Biochemist: The target is a tail assembly chaperone: MVRTITVDGKEVTFRASAAIPRMYRMKFRRDIMQDMREIDQATRGRSIPPRLLEAFENMAFLMAKHADPKGVPDTVEAWLDGFETFSIYEIFPIIAELWAVNMETVADSKKKFAAANGK

The starting nanobody, numbered sequentially, is: QVQLVESGGGLVQAGGSLRLSCAASGSTYNIFLMGWYRQAPGKQREVVATSIFTFVTKYADSVKGRFTISRDNDKNTVDLQMNNLKPEDTADYYCRAVRLSDDYSPESYWGQGTQVTVSS

Predicted complex (target, then binder):
């Protein structure tokens, strides 16, 4: 599942797939569910701890790299250097929704597959 | 395994309000989506409102401006405040939760439903 948005005057494409949670754990040694939950709680306040800002940036990078492996740089730092602004409040809801809708679609597909095979 | 229990349904006159509540129990740690769906007699089940964690909410066009979904991630509850109710809102209302298993496999769970009847 793919979505393109404008960030800092540039078009950025994000991709979510069933592989994202495992890729996140393998690359960053963190659990994507834990980090999303903590970011959700932190964005309801007015202060984002640096650790959670880094987690947000890592998620965004992973999904952008997943969409464009050749065009997105190999490191988070090199990618972020291309932006003057990269807002967690504007971008995180978009990438989190893209991921969540993709996971919901996978859950619904398992139900349809199980029903067909049970006949 | 996740169990969902809805409450707050009942009979109300048109123009009235109801608040539905849903509580999740069991393996609730990795629930990322909770929502309300409804099924009127002779119709297919339809989405009413969903909440992805607490920061993204989505509504069916037919309920926008009248219904408000709210979620408490700490308690694993999701509520639906229904205002300015209409006879066409009469349905069985179902709570849904979607979690990510320890294997990162998404799993969907449904409640038993609560009846809402809106009289003229």
């Amino acid at each position: 599942m793919v979505r393109t948005i404008t960030v800092d005057g540039k078009e950025v494409t994000f991709r979510a797939s069933a592989a994202i949670p495992r890729m996140y754990r393998m690359k960053f040694r963190r659990d994507i569910m834990q980090d999303m939950r903590e970011i959700d709680q932190a964005t309801r306040g007015r202060s984002i701890p640096p650790r959670l800002l880094e987690a947000f940036e890592n998620m965004a990078f992973l999904m952008a790299k997943h969409a464009d492996p050749k065009g997105v740089p190999d490191t988070v730092e090199a990618w972020l250097d291309g932006f003057e602004t990269f807002s967690i409040y504007e971008i995180f809801p978009i990438i989190a929704e893209l991921w969540a809708v993709n996971m919901e679609t996978v859950a619904d597909s398992k139900k349809k597959f199980a029903a067909a095979n049970g006949k | 395994q996740v169990q969902l229990v809805e409450s707050g349904g009942g009979l109300v006159q048109a123009g009235g309000s109801l608040r539905l509540s849903c509580a999740a129990s069991g393996s609730t740690y990795n629930i990322f989506l909770m929502g309300w769906y409804r099924q009127a007699p002779g119709k297919q089940r339809e989405v009413v409102a969903t909440s992805i964690f607490t920061f993204v909410t989505k509504y069916a066009d037919s309920v926008k401006g009248r219904f408000t979904i709210s979620r408490d991630n700490d308690k694993n509850t999701v509520d639906l405040q229904m205002n300015n109710l209409k006879p066409e809102d009469t349905a069985d209302y179902y709570c849904r939760a979607v979690r990510l298993s320890d294997d990162y496999s998404p799993e969907s769970y449904w409640g038993q439903g609560t009846q809402v009847t809106v009289s003229s």

Structural biologist: All structures and binding changes here are computed rather than measured, and reflect how a model rates each variant's interface.

Biochemist: Estimate whether changing the binder's T to Y at position 54 and Y to E at position 104 improves, impairs or maintains binding.

Structural biologist: It likely impairs binding. In CDR2, Y54 keeps the backbone hydrogen bond to the target's D40 but loses threonine's side-chain bond. In CDR3, E104 forms a salt bridge with the target's R25, but a hydrogen bond to its D31 gives way to like charges side by side. Either change could be responsible. The starting design stays the parent.

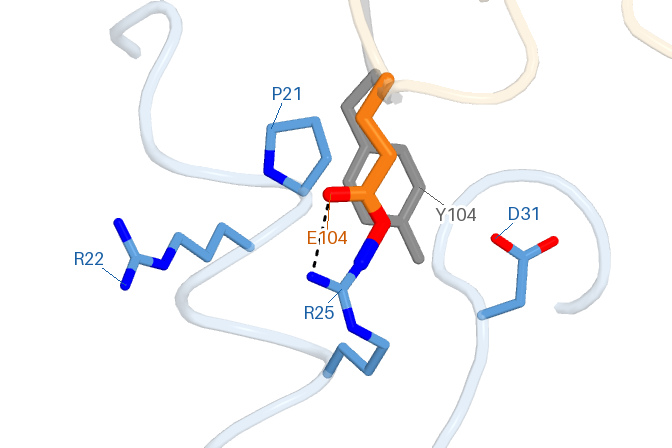
Y to E at position 104 near the target's P21, R22, R25 and D31, with the old side chain gray, the new one orange and target residues blue. Throughout, dashed lines are the polar contacts of just the one model drawn; the discussion ignores those that don't recur across predictions.

Biochemist: Say what this set does to the interaction: Y to F at position 29, V to N at 56, Y to D at 104 and S to D at 108.

Structural biologist: It is predicted to loosen it. Without a hydroxyl, F29 in CDR1 loses side-chain hydrogen bonds to the target's Q34 and R37. N56 gains one to the target's E97, and D104 pairs with its R25. The binder's new D108, however, approaches the target's own D108, which may be repulsive.

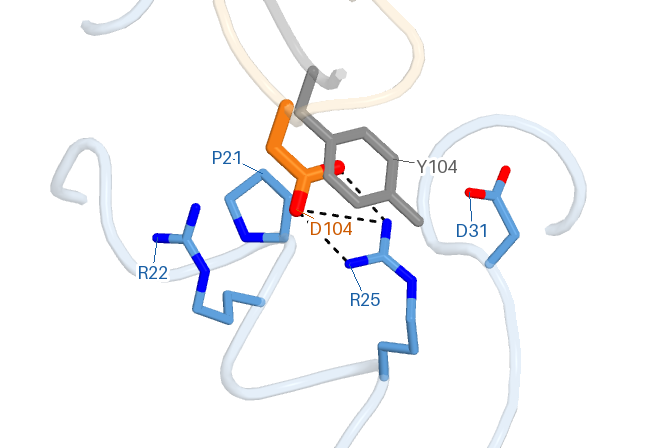
Y to D at position 104, with the target's P21, R22, R25 and D31.

Biochemist: Suppose the parent acquires Y to R at position 29, N to S at 30, R to H at 96 and P to Y at 106. Which way would binding move?

Structural biologist: Probably nowhere. R29 and S30 only graze the target, and H96 trades salt bridges with the target's E104 and D108 for a hydrogen bond to E104. Y106 loses proline's backbone bond to the target's K110 but reaches its A18 and W99, hydrogen bonding to both. Gains may offset losses, and the parent stays.

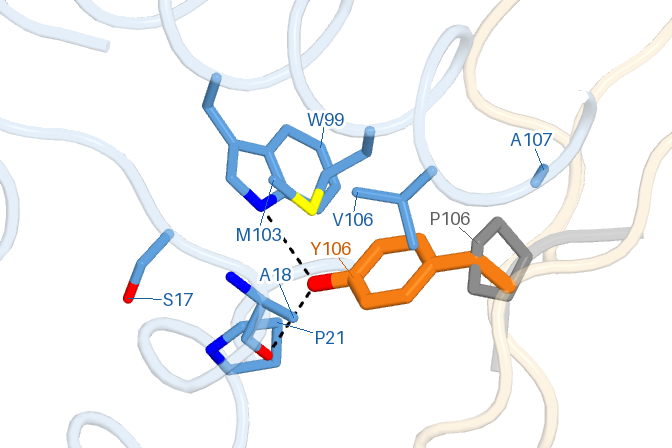
P to Y at position 106, with target residues including A18, W99, M103 and A107.

Biochemist: If we introduced only F to Y at position 32, should we expect improvement?

Structural biologist: No, expect a steep decline. Both rings lie against the target's M33, W99, A100 and M103, and farther away the binder's Y104 loses its bond to D31. The contacts hardly explain so large a drop. My inference is that this greasy patch penalizes a hydroxyl that sheds water without finding a partner.

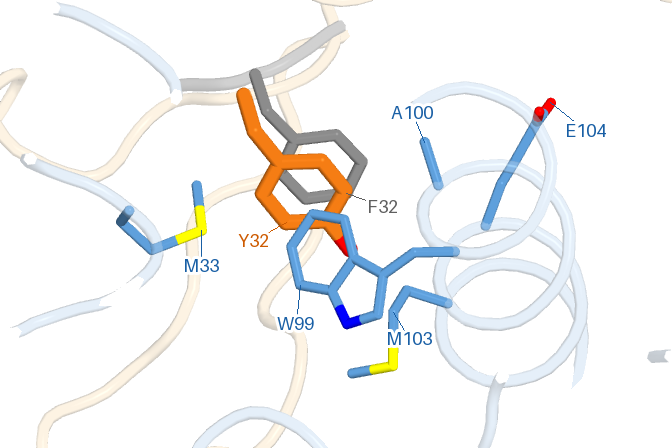
F to Y at position 32, with the target's M33, W99, A100, M103 and E104.

Biochemist: Does a variant with L to I at position 33, L to M at 100, Y to D at 104 and S to D at 105 bind more tightly than the parent?

Structural biologist: Yes, it is predicted to. I33 settles against the target's A100 and E104, which leucine hardly reached. M100 keeps the target's M33 and W99 and exchanges P21 for M103. D104 forms a salt bridge with the target's R25, despite nearby D31, and D105 turns a hydrogen bond to K110 into another. Better packing and charge pairing may both help, though D104 also appeared in a losing design. All four carry forward into the new parent.

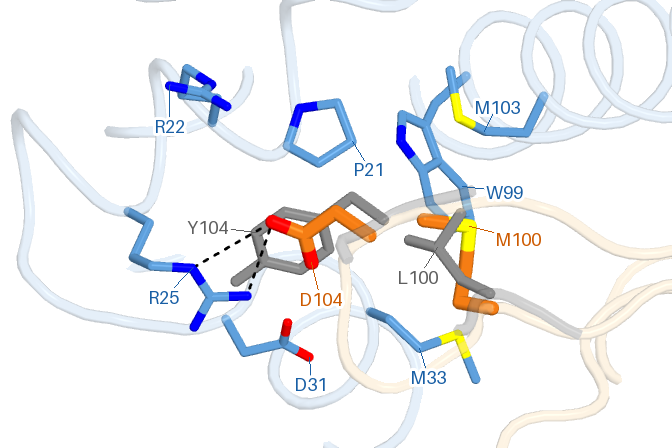
Y to D at position 104 and L to M at position 100, with target residues including R25, D31, M33, W99 and M103.

Biochemist: Estimate the effect of Y to T at position 29.

Structural biologist: It likely maintains binding. In this parent, Y29 holds the target's R37 through a backbone hydrogen bond, which threonine makes too. The ring seems dispensable, but the parent stays as it is.

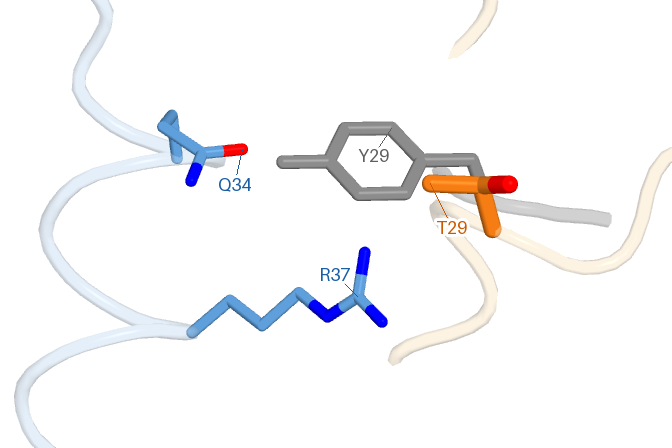
Y to T at position 29, with the target's Q34 and R37.

Biochemist: What does T to S at position 54 do to the interaction?

Structural biologist: It tightens it, by prediction. Threonine hydrogen bonds to the target's D40 and R44. Serine engages D40 through both side chain and backbone while resting against R44, and the binder's neighboring F53 exchanges contact with R37 for A96. Dropping a methyl group may let the loop seat better. S54 joins the parent.

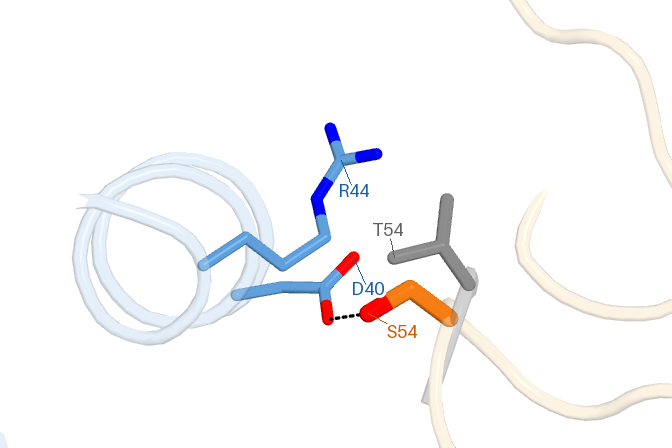
T to S at position 54, with the target's D40 and R44.

Biochemist: If that parent acquires Y to T at position 29 and V to S at 56, where would binding go?

Structural biologist: Upward, most likely. T29 preserves the contacts with the target's R37. Valine merely touched the target's E97, whereas S56 offers that carboxylate a hydrogen bond. Since T29 was neutral in the previous parent, serine is the likelier contributor, though it is never tried alone. Both are kept.

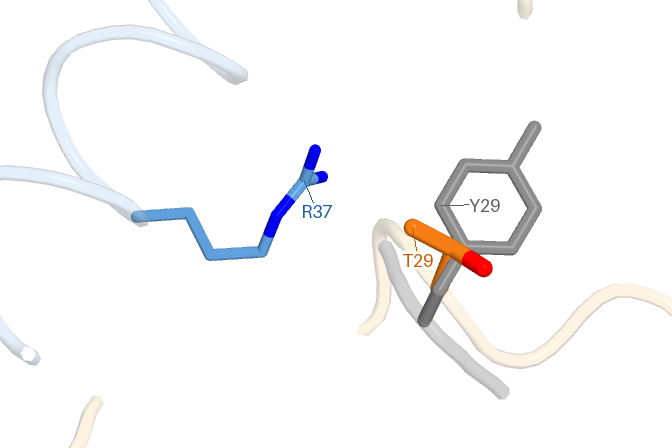
Y to T at position 29, with the target's R37.

Biochemist: Should we expect improvement from F to S at position 53 with S to N at 108?

Structural biologist: No, expect a large decline. F53 nestles among the target's M33, M36, D40, A96 and W99. Serine makes no lasting contact there, and the binder's S54 loses its backbone bond to D40. N108 adds a hydrogen bond to the target's D108, probably poor compensation for an emptied hydrophobic pocket.

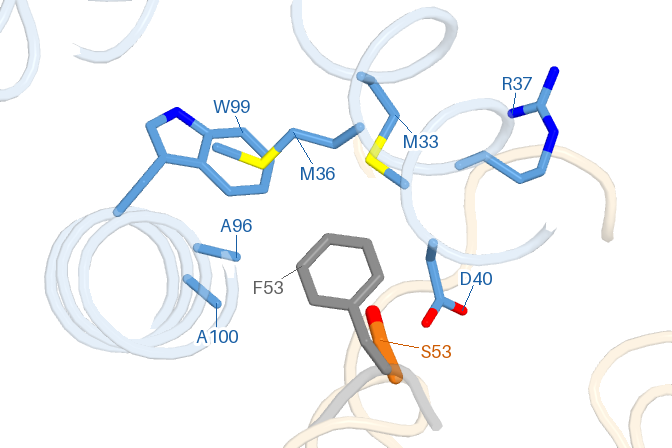
F to S at position 53, with target residues including M33, M36, D40, A96 and W99.

Biochemist: Is binding tighter with T to V at position 28, I to V at 33, S to T at 54 and T to K at 57?

Structural biologist: No, it is predicted to be much weaker. Positions 28 and 57 have no stable target contact before or after. The shorter V33 loses the target's A100, and T54 gives up the backbone bond to D40. That reversal fits serine's earlier advantage, but the blame can't be apportioned.

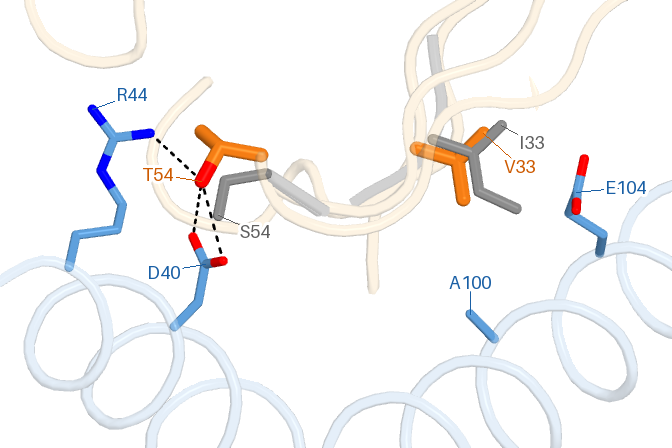
S to T at position 54 and I to V at position 33, with the target's D40, R44, A100 and E104.

Biochemist: Estimate how P to Q at position 106 affects binding.

Structural biologist: It likely impairs it severely. Proline fits against the target's M103, V106 and A107, with a backbone hydrogen bond to K110. Glutamine retains only M103. Tyrosine was tolerated here alongside other changes, so broad nonpolar contact may matter more than proline's rigidity.

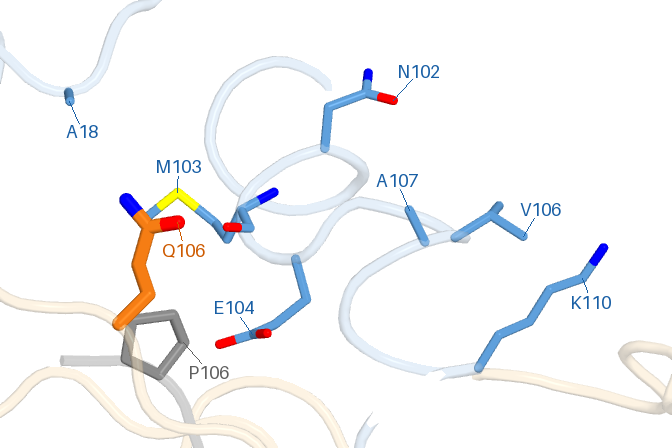
P to Q at position 106, with target residues including M103, V106, A107 and K110.

Biochemist: Say what F to P at position 53 and D to L at 102 do to the interaction.

Structural biologist: They are predicted to loosen it greatly. The model can't place this variant reliably, so its contacts are unknown. In the parent, D102 just brushes the target's R25, while F53 fills the pocket by M36 and W99. I suspect mainly the lost ring.

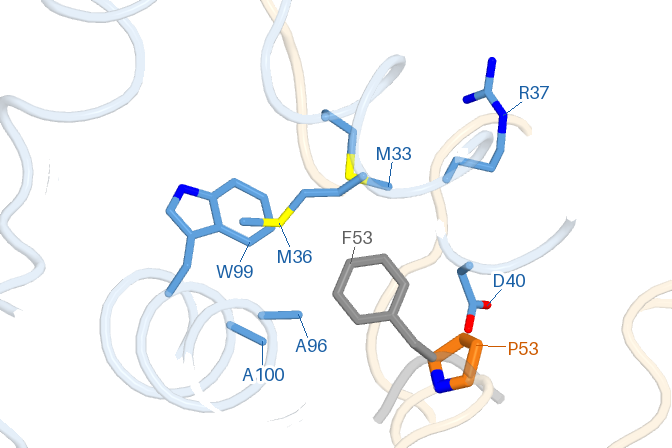
F to P at position 53, laid onto the parent's pose, with target residues including M33, M36 and W99.

Biochemist: Which direction would V to E at position 98 move binding?

Structural biologist: Downward, most likely. Valine sits at the fringe of the target's E104 and A107. Glutamate brings a negative charge close to its E104 and D108, so repulsion is the natural reading. This acidic stretch already has a complementary partner in the binder's R96.

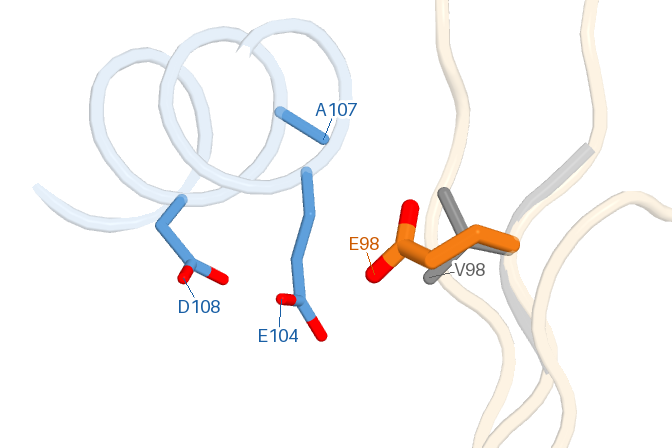
V to E at position 98, with the target's E104, A107 and D108.

Biochemist: Would I to L at position 33 with F to Y at 55 improve the binder?

Structural biologist: No, expect a decline. L33 loses the target's A100. Y55 keeps P93, leaves A96, and touches D40 and F92 while hydrogen bonding to the target's T43. That new bond apparently doesn't make up for the altered packing, though either change could be the cause.

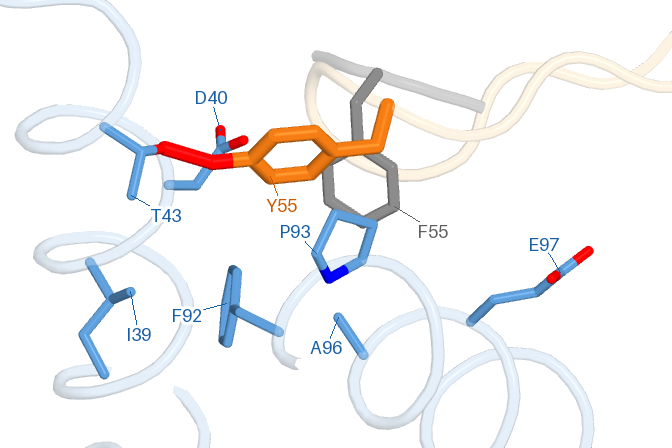
F to Y at position 55, with target residues including D40, T43, F92, P93 and A96.

Biochemist: Does the variant with D to Y at position 105 bind more tightly?

Structural biologist: No, its predicted binding is weaker. Tyrosine leans against the target's K110 but cannot replace aspartate's salt bridge. As this is a lone change, it is good evidence that the charge pair contributes.

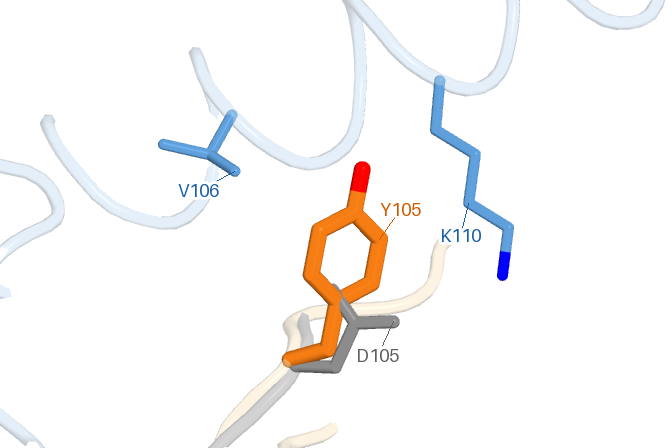
D to Y at position 105, with the target's V106 and K110.

Biochemist: Estimate the effect of N to K at position 30, F to Y at 32, V to I at 98 and D to I at 104.

Structural biologist: They likely impair binding badly. K30 loses asparagine's hold on the target's M33 and R37, and Y32 loses W99 and A100. I98 gains contact with the target's E104, but I104 forfeits the R25 salt bridge. Y32 was very costly alone, so it may account for much of this.

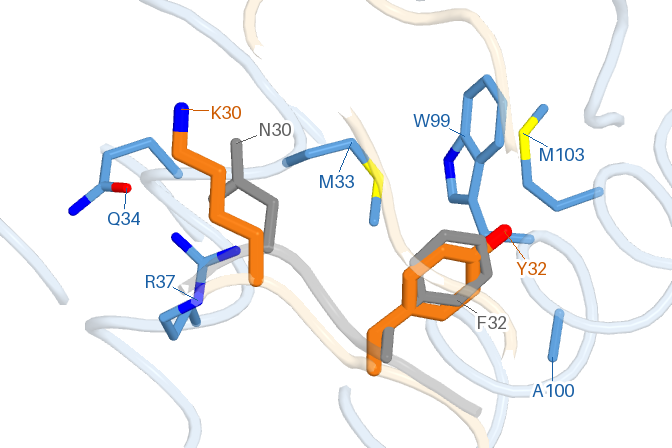
F to Y at position 32 and N to K at position 30, with target residues including M33, R37, W99, A100 and M103.

Biochemist: What happens to the interaction with N to M at position 30, F to L at 53, R to H at 96 and D to P at 105?

Structural biologist: It loosens sharply in the prediction, with no trustworthy binding pose. The changes remove the parent's hydrogen bond to the target's R37, its ring in the M36 pocket, and its salt bridges to E104, D108 and K110. Which loss matters most can't be told.

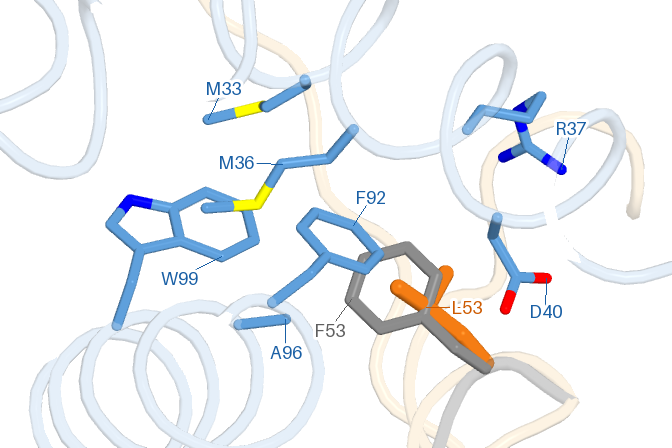
F to L at position 53, with target residues including M33, M36, F92, A96 and W99.

Biochemist: Which design comes out best overall?

Structural biologist: The parent carrying T29, I33, S54, S56, M100, D104 and D105. It is predicted to bind far better than the start, with a confidently modelled interface. Its sequence is: QVQLVESGGGLVQAGGSLRLSCAASGSTTNIFIMGWYRQAPGKQREVVATSIFSFSTKYADSVKGRFTISRDNDKNTVDLQMNNLKPEDTADYYCRAVRMSDDDDPESYWGQGTQVTVSS

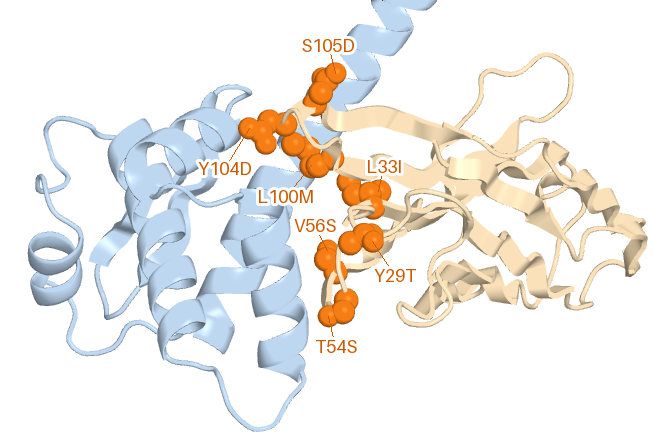
The final complex, with the target pale blue, the binder pale orange and side chains that differ from the start as orange spheres.

Biochemist: So what does this target want from a binder?

Structural biologist: The predictions favor a nonpolar core on the helical surface formed by the target's M33, M36, A96, W99, A100 and M103. The binder covers it with phenylalanines at 32 and 53, isoleucine at 33 and methionine at 100, extended by F55 and P106. Around that core, they favor small hydroxyl side chains at 54 and 56, facing the target's D40 and E97. They also favor matched charges: the binder's K58 with E97, R96 with E104 and D108, D104 with R25, and D105 with K110. Support for D105 is direct, while 58 is never varied and 29 seems tolerant.

They disfavor tyrosine at 32, glutamine at 106, a neutral ring at 105 and an acid at 98, beside the target's acidic stretch. Every design that replaces F53 also fares far worse, although always with other changes alongside.